# Nanobody variants against flagellar protein FliT

Our target is the flagellar protein FliT from Pseudomonadota: MEQWTQDEAIAFECARECITDLMGIQSGLLCEEENKPNPDQASIDKYKAELSRLVRERTALTVTNQTEIARVRSEYGAMVRAWRASHKAMVQ

Our starting nanobody, numbered sequentially rather than by an antibody scheme: ELQLVESGGGLVQAGGSLTVSCAASGFTIKFTLMGWSRQAPGKERELVAYINPFGITKYEDTVKGRFTISRDNAKNTLYLQMNSLKPEDTAMYYCARLDGEFLVFEYWGQGTQVTVSG

Modelled complex:
């Protein structure tokens, strides 16, 4: 019987949360673009494609692939932090 | 061993155009908040433009419509296309990785000089 440590399970859940956060960001960007007076269809298509990709990635992630979990946490965590900074940004 | 290496600066006449580049190594710019800052002699460094991982850009008011920030993720390179240059754009231009929480500079390069005559 295979057992995962608490740290490994936490890392897996953190990676899934990063993906979920990015899905939330992409959904918001899609909604924002769709509500513009002159929506850019290329941007809409890009946001929809990225949402689909993220769904597949979250579904494919397994607790046993700790290398992939670390990659997701590092890369997607940075993207989420960059998004938050962009909403607080001052142009000087 | 993060490195940011700016290039492409030079002397240009007022009204001219110039593109500066920033080659990044030691990290992947695709996932980070990247920007350009500049510092003129005797002045504080100011943020000129930034681009986030989602392609959203912001510009300082005096450069809006004239400058365009972009990146090539395959080359891990950041760009600043500067059009309609004015003498007041004369400065050392720095590529920077910005902190995601407070929009402060985490890392920056040695800079590339842009001098606008006229």
């Amino acid at each position: 019987m295979e057992q995962w440590t608490q740290d490994e399970a936490i890392a897996f859940e953190c990676a899934r949360e990063c993906i979920t956060d990015l899905m939330g960001i992409q959904s918001g960007l899609l909604c924002e673009e769709e509500n513009k007076p002159n929506p850019d269809q290329a941007s809409i298509d890009k946001y929809k494609a990225e949402l689909s990709r993220l769904v597949r990635e979250r579904t494919a992630l397994t607790v046993t692939n700790q290398t992939e979990i670390a990659r997701v946490r590092s890369e997607y965590g940075a993207m989420v932090r960059a998004w938050r900074a962009s909403h607080k940004a001052m142009v000087q | 061993e993060l490195q940011l290496v700016e290039s492409g600066g030079g002397l240009v006449q007022a009204g001219g155009s110039l593109t500066v580049s920033c080659a990044a190594s030691g990290f992947t710019i695709k996932f980070t908040l990247m920007g350009w800052s500049r510092q003129a002699p005797g002045k504080e460094r100011e943020l000129v433009a930034y681009i986030n991982p989602f392609g959203i850009t912001k510009y300082e008011d005096t450069v809006k419509g004239r400058f365009t920030i972009s990146r090539d993720n395959a080359k891990n390179t950041l760009y600043l296309q500067m059009n309609s240059l004015k003498p007041e754009d004369t400065a050392m231009y720095y590529c920077a990785r910005l902190d995601g929480e407070f929009l402060v500079f985490e890392y920056w390069g040695q800079g590339t000089q842009v001098t606008v005559s006229g």

Every structure and outcome here is computed, not measured at the bench.

## Trp50, Arg54 and Leu59

With tryptophan in place of Tyr50, arginine in place of Phe54 and leucine in place of Tyr59, the nanobody's predicted binding weakens sharply. In the starting design, our baseline, Phe54 nestles against the target's Leu22, Ile25, Leu29, Met79 and Trp83. Tyr50 meets FliT's Ser86 and Ala89, while Tyr59 has no steady partner. The variant has no reliable pose. A charge in that greasy patch is a plausible cause, though we cannot separate the three mutations.

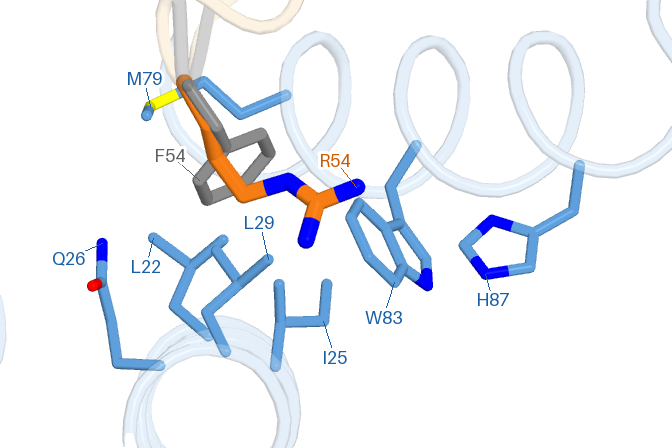
Arginine in place of Phe54, overlaid on the baseline pose near FliT's Met79 and Trp83, with the old side chain gray, the new orange and the target blue. Dashes in these pictures mark polar contacts in a single prediction; the text goes by what most predictions agree on, which may be fewer bonds.

## Val31, Asp101 and Phe103

Valine in place of Phe31, aspartate in place of Glu101 and phenylalanine in place of Leu103 appear to impair modelled binding. In the baseline, Phe31 rests on FliT's Glu75 and Met79, Glu101 grazes its Ala85 and Lys88, and Leu103 meets its Ala89. The new contacts are uncertain, so we cannot assign blame.

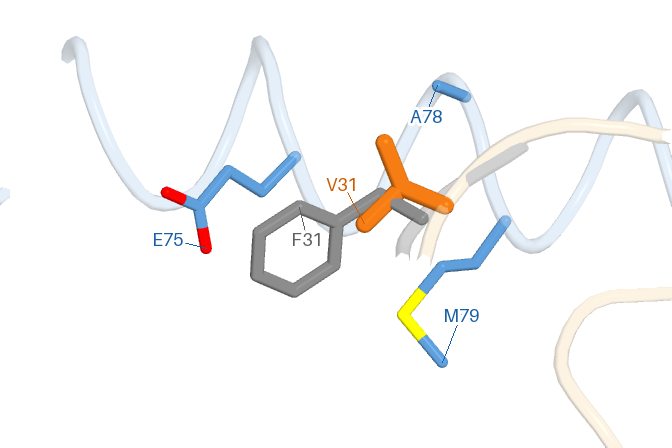
Valine in place of Phe31, beside FliT's Glu75, Ala78 and Met79.

## Pro31

Proline in place of Phe31 makes predicted binding much weaker. No dependable contact replaces the ring's packing against FliT's Glu75 and Met79. Proline also restricts the backbone, which may distort this loop, CDR1.

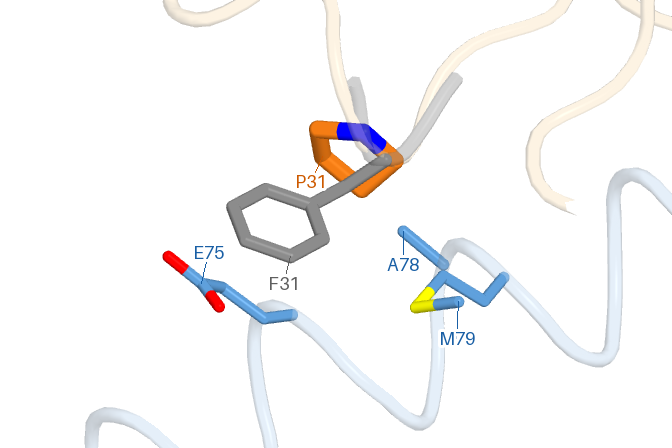
Proline in place of Phe31, beside FliT's Glu75, Ala78 and Met79.

## Ser53, Val54 and Trp100

The design bearing serine in place of Pro53, valine in place of Phe54 and tryptophan in place of Gly100 is expected to stick far worse than the baseline. Pro53 ordinarily covers FliT's Met79 and Ala82, and Gly100 makes a backbone hydrogen bond with its Ala85. No convincing pose emerges, perhaps because CDR2 loses nonpolar surface while CDR3 gains bulk close to the target.

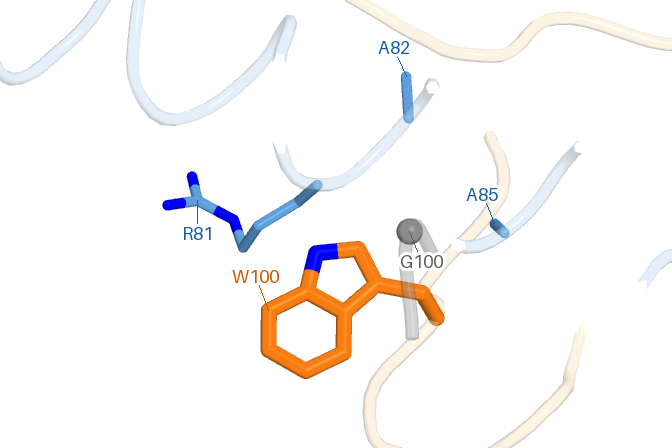
Tryptophan in place of Gly100, overlaid on the baseline pose near FliT's Arg81, Ala82 and Ala85.

## Ser31

Applied to the baseline, serine in place of Phe31 strongly disfavors computed binding. The nanobody's placement becomes uncertain. A small polar side chain presumably cannot supply the nonpolar packing that suits FliT's Met79.

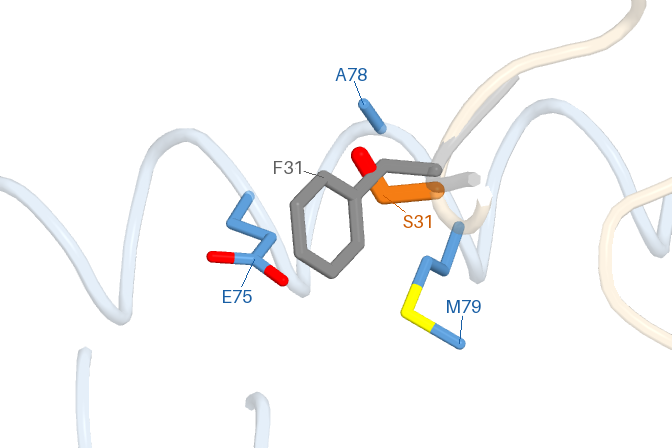
Serine in place of Phe31, beside FliT's Glu75, Ala78 and Met79.

## Gly31, Phe56 and Gln101

When we put glycine in place of Phe31, phenylalanine in place of Ile56 and glutamine in place of Glu101, binding is expected to weaken greatly. Glycine removes the side chain facing FliT's Met79, a ring may fit its Trp83 less well than Ile56 does, and glutamine neutralizes a marginal contact. Without a trustworthy pose, these remain possibilities.

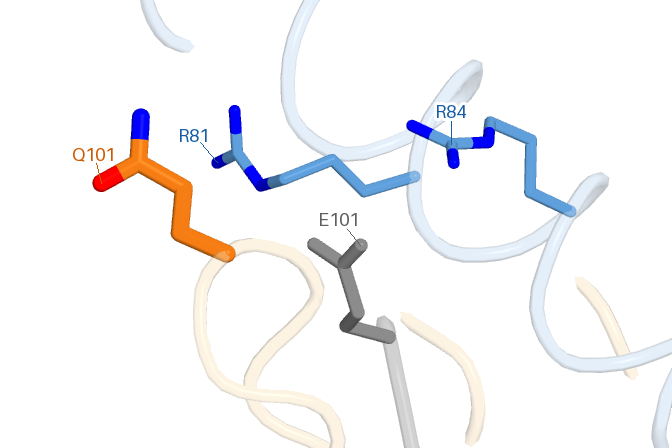
Glutamine in place of Glu101, overlaid on the baseline pose near FliT's Arg81 and Arg84.

## Val53

Valine in place of Pro53 appears to impair predicted binding severely. Valine is nonpolar too, yet the fit against FliT's Met79 and Ala82 gives way to no clear arrangement. Proline's shape, or the turn it supports, probably matters.

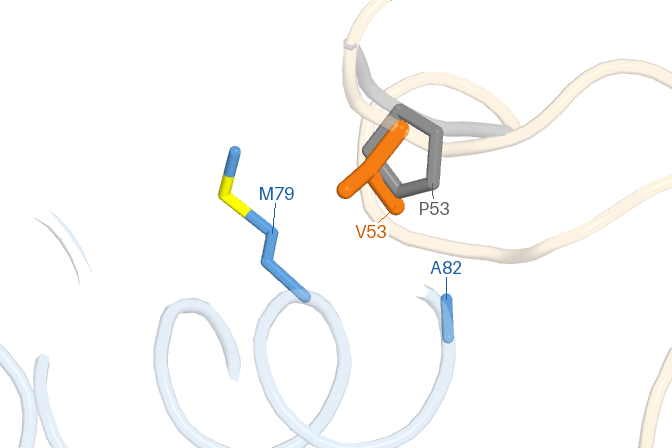
Valine in place of Pro53, overlaid on the baseline pose near FliT's Met79 and Ala82.

## Val31, Thr33 and Gly103

Valine in place of Phe31, threonine in place of Leu33 and glycine in place of Leu103 make modelled binding far weaker. The original side chains touch FliT's Met79, Ala82 and Ala89, respectively. Shrinking all three may leave too little packing to define a pose.

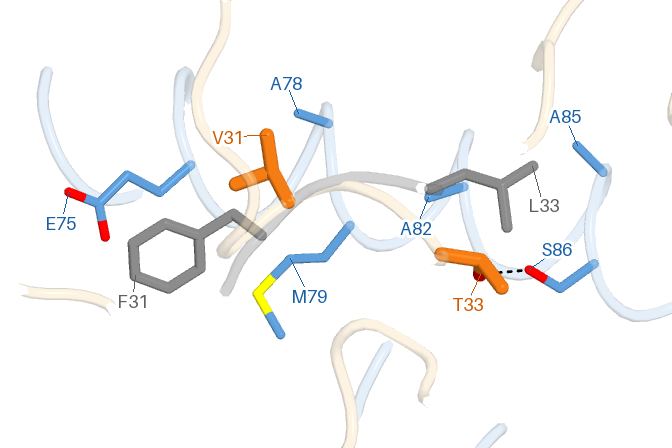
Valine in place of Phe31 and threonine in place of Leu33, near FliT's Met79 and Ala82.

## Val33, Trp58 and Trp100

The design with valine in place of Leu33 and tryptophan in place of both Lys58 and Gly100 is predicted to hold on far worse. Lys58 has no steady contact to lose here. Valine may fall short of FliT's Ala82, and Trp100 may disturb the backbone bond to its Ala85, but the complex is too uncertain to tell.

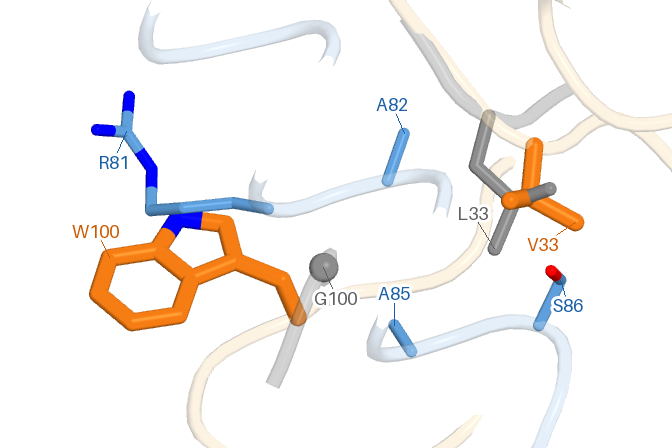
Valine in place of Leu33 and tryptophan in place of Gly100, near FliT's Ala82 and Ala85.

## Tyr32

Applied to the baseline, still our starting sequence, tyrosine in place of Thr32 favors predicted binding. Threonine only brushes FliT's Ala82, whereas tyrosine lies against its Ala78, and the neighboring Phe31 gains contact with the target's Tyr76. This added packing seems to outweigh Leu103 losing FliT's Ala89. This design becomes the baseline.

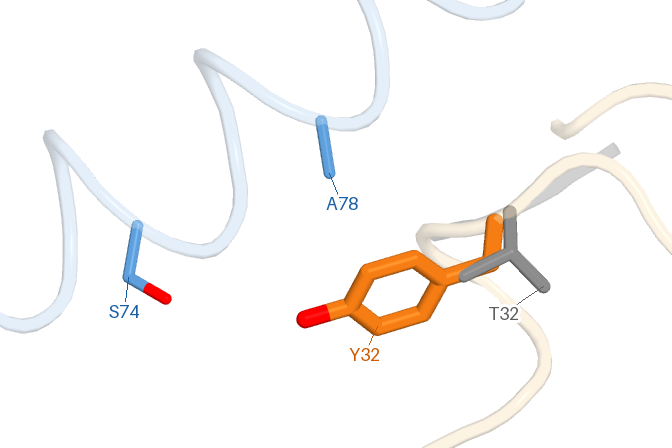
Tyrosine in place of Thr32, beside FliT's Ser74 and Ala78.

## Arg54, Leu100 and Tyr101

With arginine in place of Phe54, leucine in place of Gly100 and tyrosine in place of Glu101, computed binding weakens drastically. No credible pose remains. Glu101 only skims FliT's Ala85, so likelier causes are a charge facing the hydrophobic patch, or added bulk where Gly100 bonds to the target's backbone.

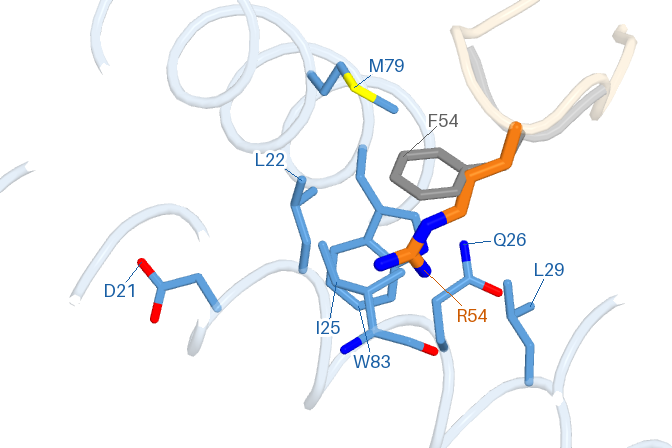
Arginine in place of Phe54, overlaid on the baseline pose near FliT's Ile25, Met79 and Trp83.

## Phe29, Arg30 and Ser98

Phenylalanine in place of Ile29, arginine in place of Lys30 and serine in place of Leu98 appear to improve modelled binding. None of these positions steadily touches FliT, before or after. Their neighbors gain contacts instead: Thr28 hydrogen-bonds to the target's Glu75, while Asp99 makes a backbone hydrogen bond with its Arg81, against which Glu101 now rests. The loops may have shifted. All three mutations join the baseline.

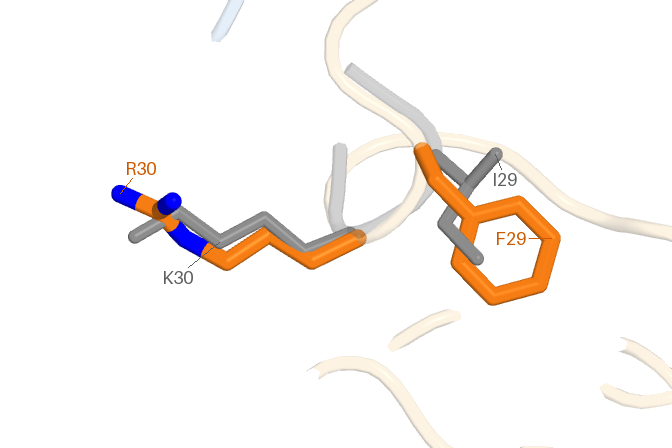
Arginine in place of Lys30 and phenylalanine in place of Ile29, with no target residue near enough to draw.

## Val31, Glu102 and Glu104

Valine in place of Phe31, with glutamate in place of both Phe102 and Val104, makes predicted binding stronger. Val31 keeps FliT's Glu75 and Met79 and trades its Tyr76 for Ala78. Where Phe102 hardly touched the target, Glu102 forms a salt bridge with its Lys88. Position 104 still has no steady partner. FliT's Glu75 also exchanges its hydrogen bond with the nanobody's Thr28 for a salt bridge with Arg30.

Notice that Val31 also appears in two losing designs, so its companions and background seem to matter. We carry all three mutations forward without crediting any one.

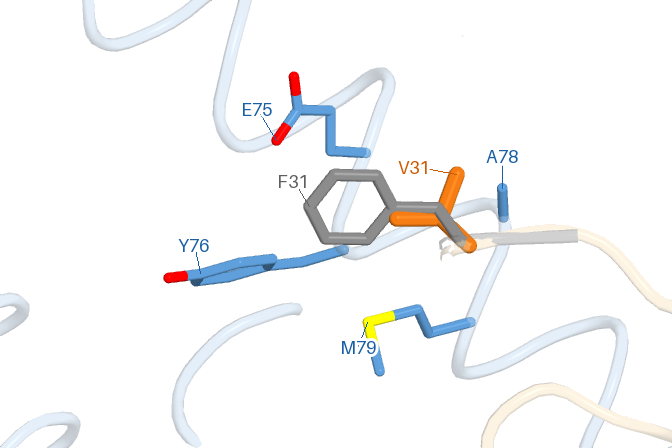
Valine in place of Phe31, beside FliT's Glu75, Tyr76, Ala78 and Met79.

## His33

The design bearing histidine in place of Leu33 is expected to stick much worse than the baseline. Leucine sits against FliT's Ala82, while the variant cannot be placed reliably. A rigid, polar ring probably suits that small nonpolar surface poorly.

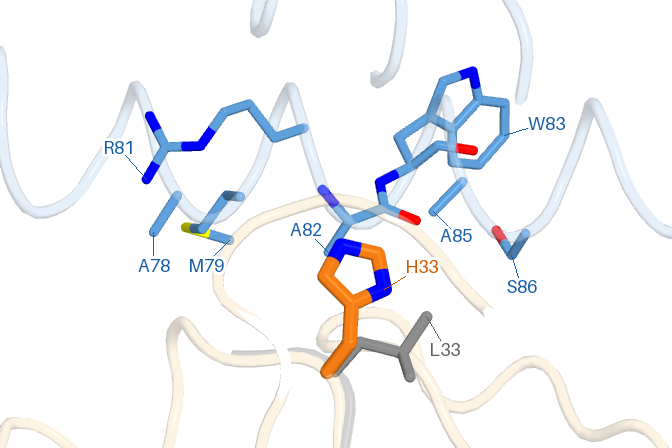
Histidine in place of Leu33, overlaid on the baseline pose around FliT's Ala82.

## Met52, Leu54 and Asp102

Applied together, methionine in place of Asn52, leucine in place of Phe54 and aspartate in place of Glu102 heavily disfavor computed binding. With the pose unresolved, we reason from the baseline. Methionine cannot reproduce Asn52's hydrogen bond to FliT's Ser86, leucine offers less surface to its Ile25, Met79 and Trp83, and aspartate may not reach its Lys88.

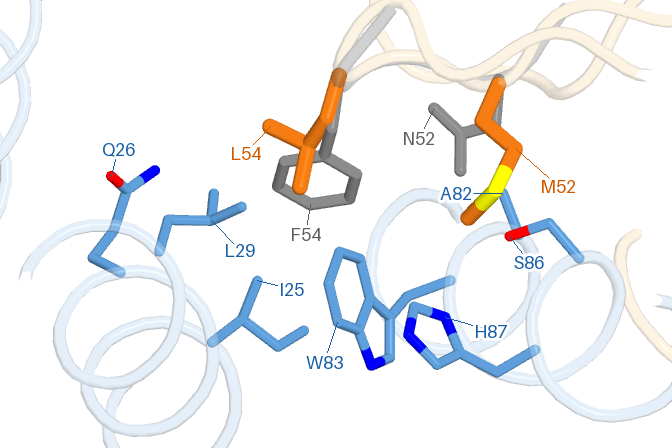
Leucine in place of Phe54 and methionine in place of Asn52, overlaid on the baseline pose near FliT's Trp83 and Ser86.

## Trp33, Phe50 and Arg101

When we put tryptophan in place of Leu33, phenylalanine in place of Tyr50 and arginine in place of Glu101, predicted binding falls steeply. By now, Glu101 has a salt bridge to FliT's Arg84, packing against its Arg81 and a backbone bond to its Ala85. Arginine could repel those positive neighbors, tryptophan could crowd the target's Ala82, and phenylalanine removes a hydroxyl from the ring against its Ser86. No dependable pose distinguishes these effects.

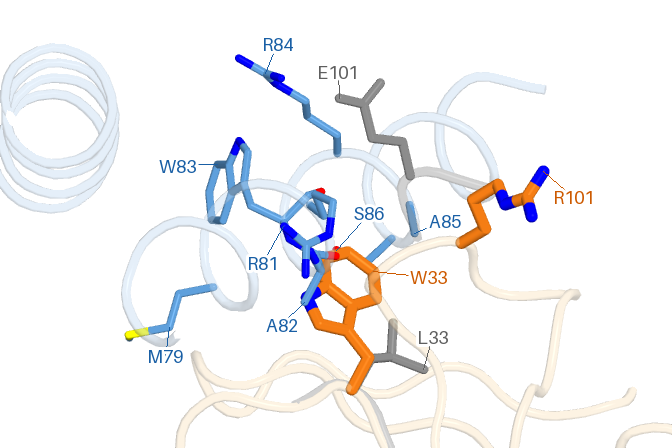
Arginine in place of Glu101 and tryptophan in place of Leu33, overlaid on the baseline pose near FliT's Arg81, Ala82 and Arg84.

## What FliT wants from a binder

The best design combines Phe29, Arg30, Val31, Tyr32, Ser98, Glu102 and Glu104, and is predicted to bind far better than the start: ELQLVESGGGLVQAGGSLTVSCAASGFTFRVYLMGWSRQAPGKERELVAYINPFGITKYEDTVKGRFTISRDNAKNTLYLQMNSLKPEDTAMYYCARSDGEELEFEYWGQGTQVTVSG

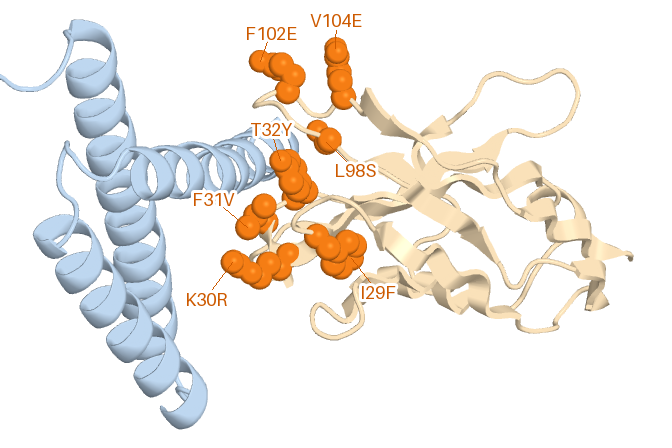
The final complex, with FliT pale blue, the nanobody pale orange and side chains that differ from the start as orange spheres.

The predictions favor closely fitted nonpolar side chains along FliT's helices. The nanobody's Pro53, Phe54 and Ile56 cover the patch around the target's Met79 and Trp83, while Val31, Tyr32 and Leu33 extend over its Glu75, Ala78 and Ala82. Single mutations support proline at 53, tyrosine at 32 and leucine at 33. Position 31 accepts phenylalanine or, in a suitable background, valine.

Around that core, the favored design offers polar partners: Arg30 for FliT's Glu75, despite its nearby Arg71, Asn52 and Tyr50 for its Ser86, and Lys58 for its Ala89 backbone. In an acidic CDR3, Asp99, Glu101 and Glu102 meet the target's Arg81, Arg84 and Lys88.

The predictions disfavor proline or serine at 31, histidine at 33 and valine at 53. Replacing Phe54 or enlarging Gly100 also looks risky, though we see those mutations only in combinations.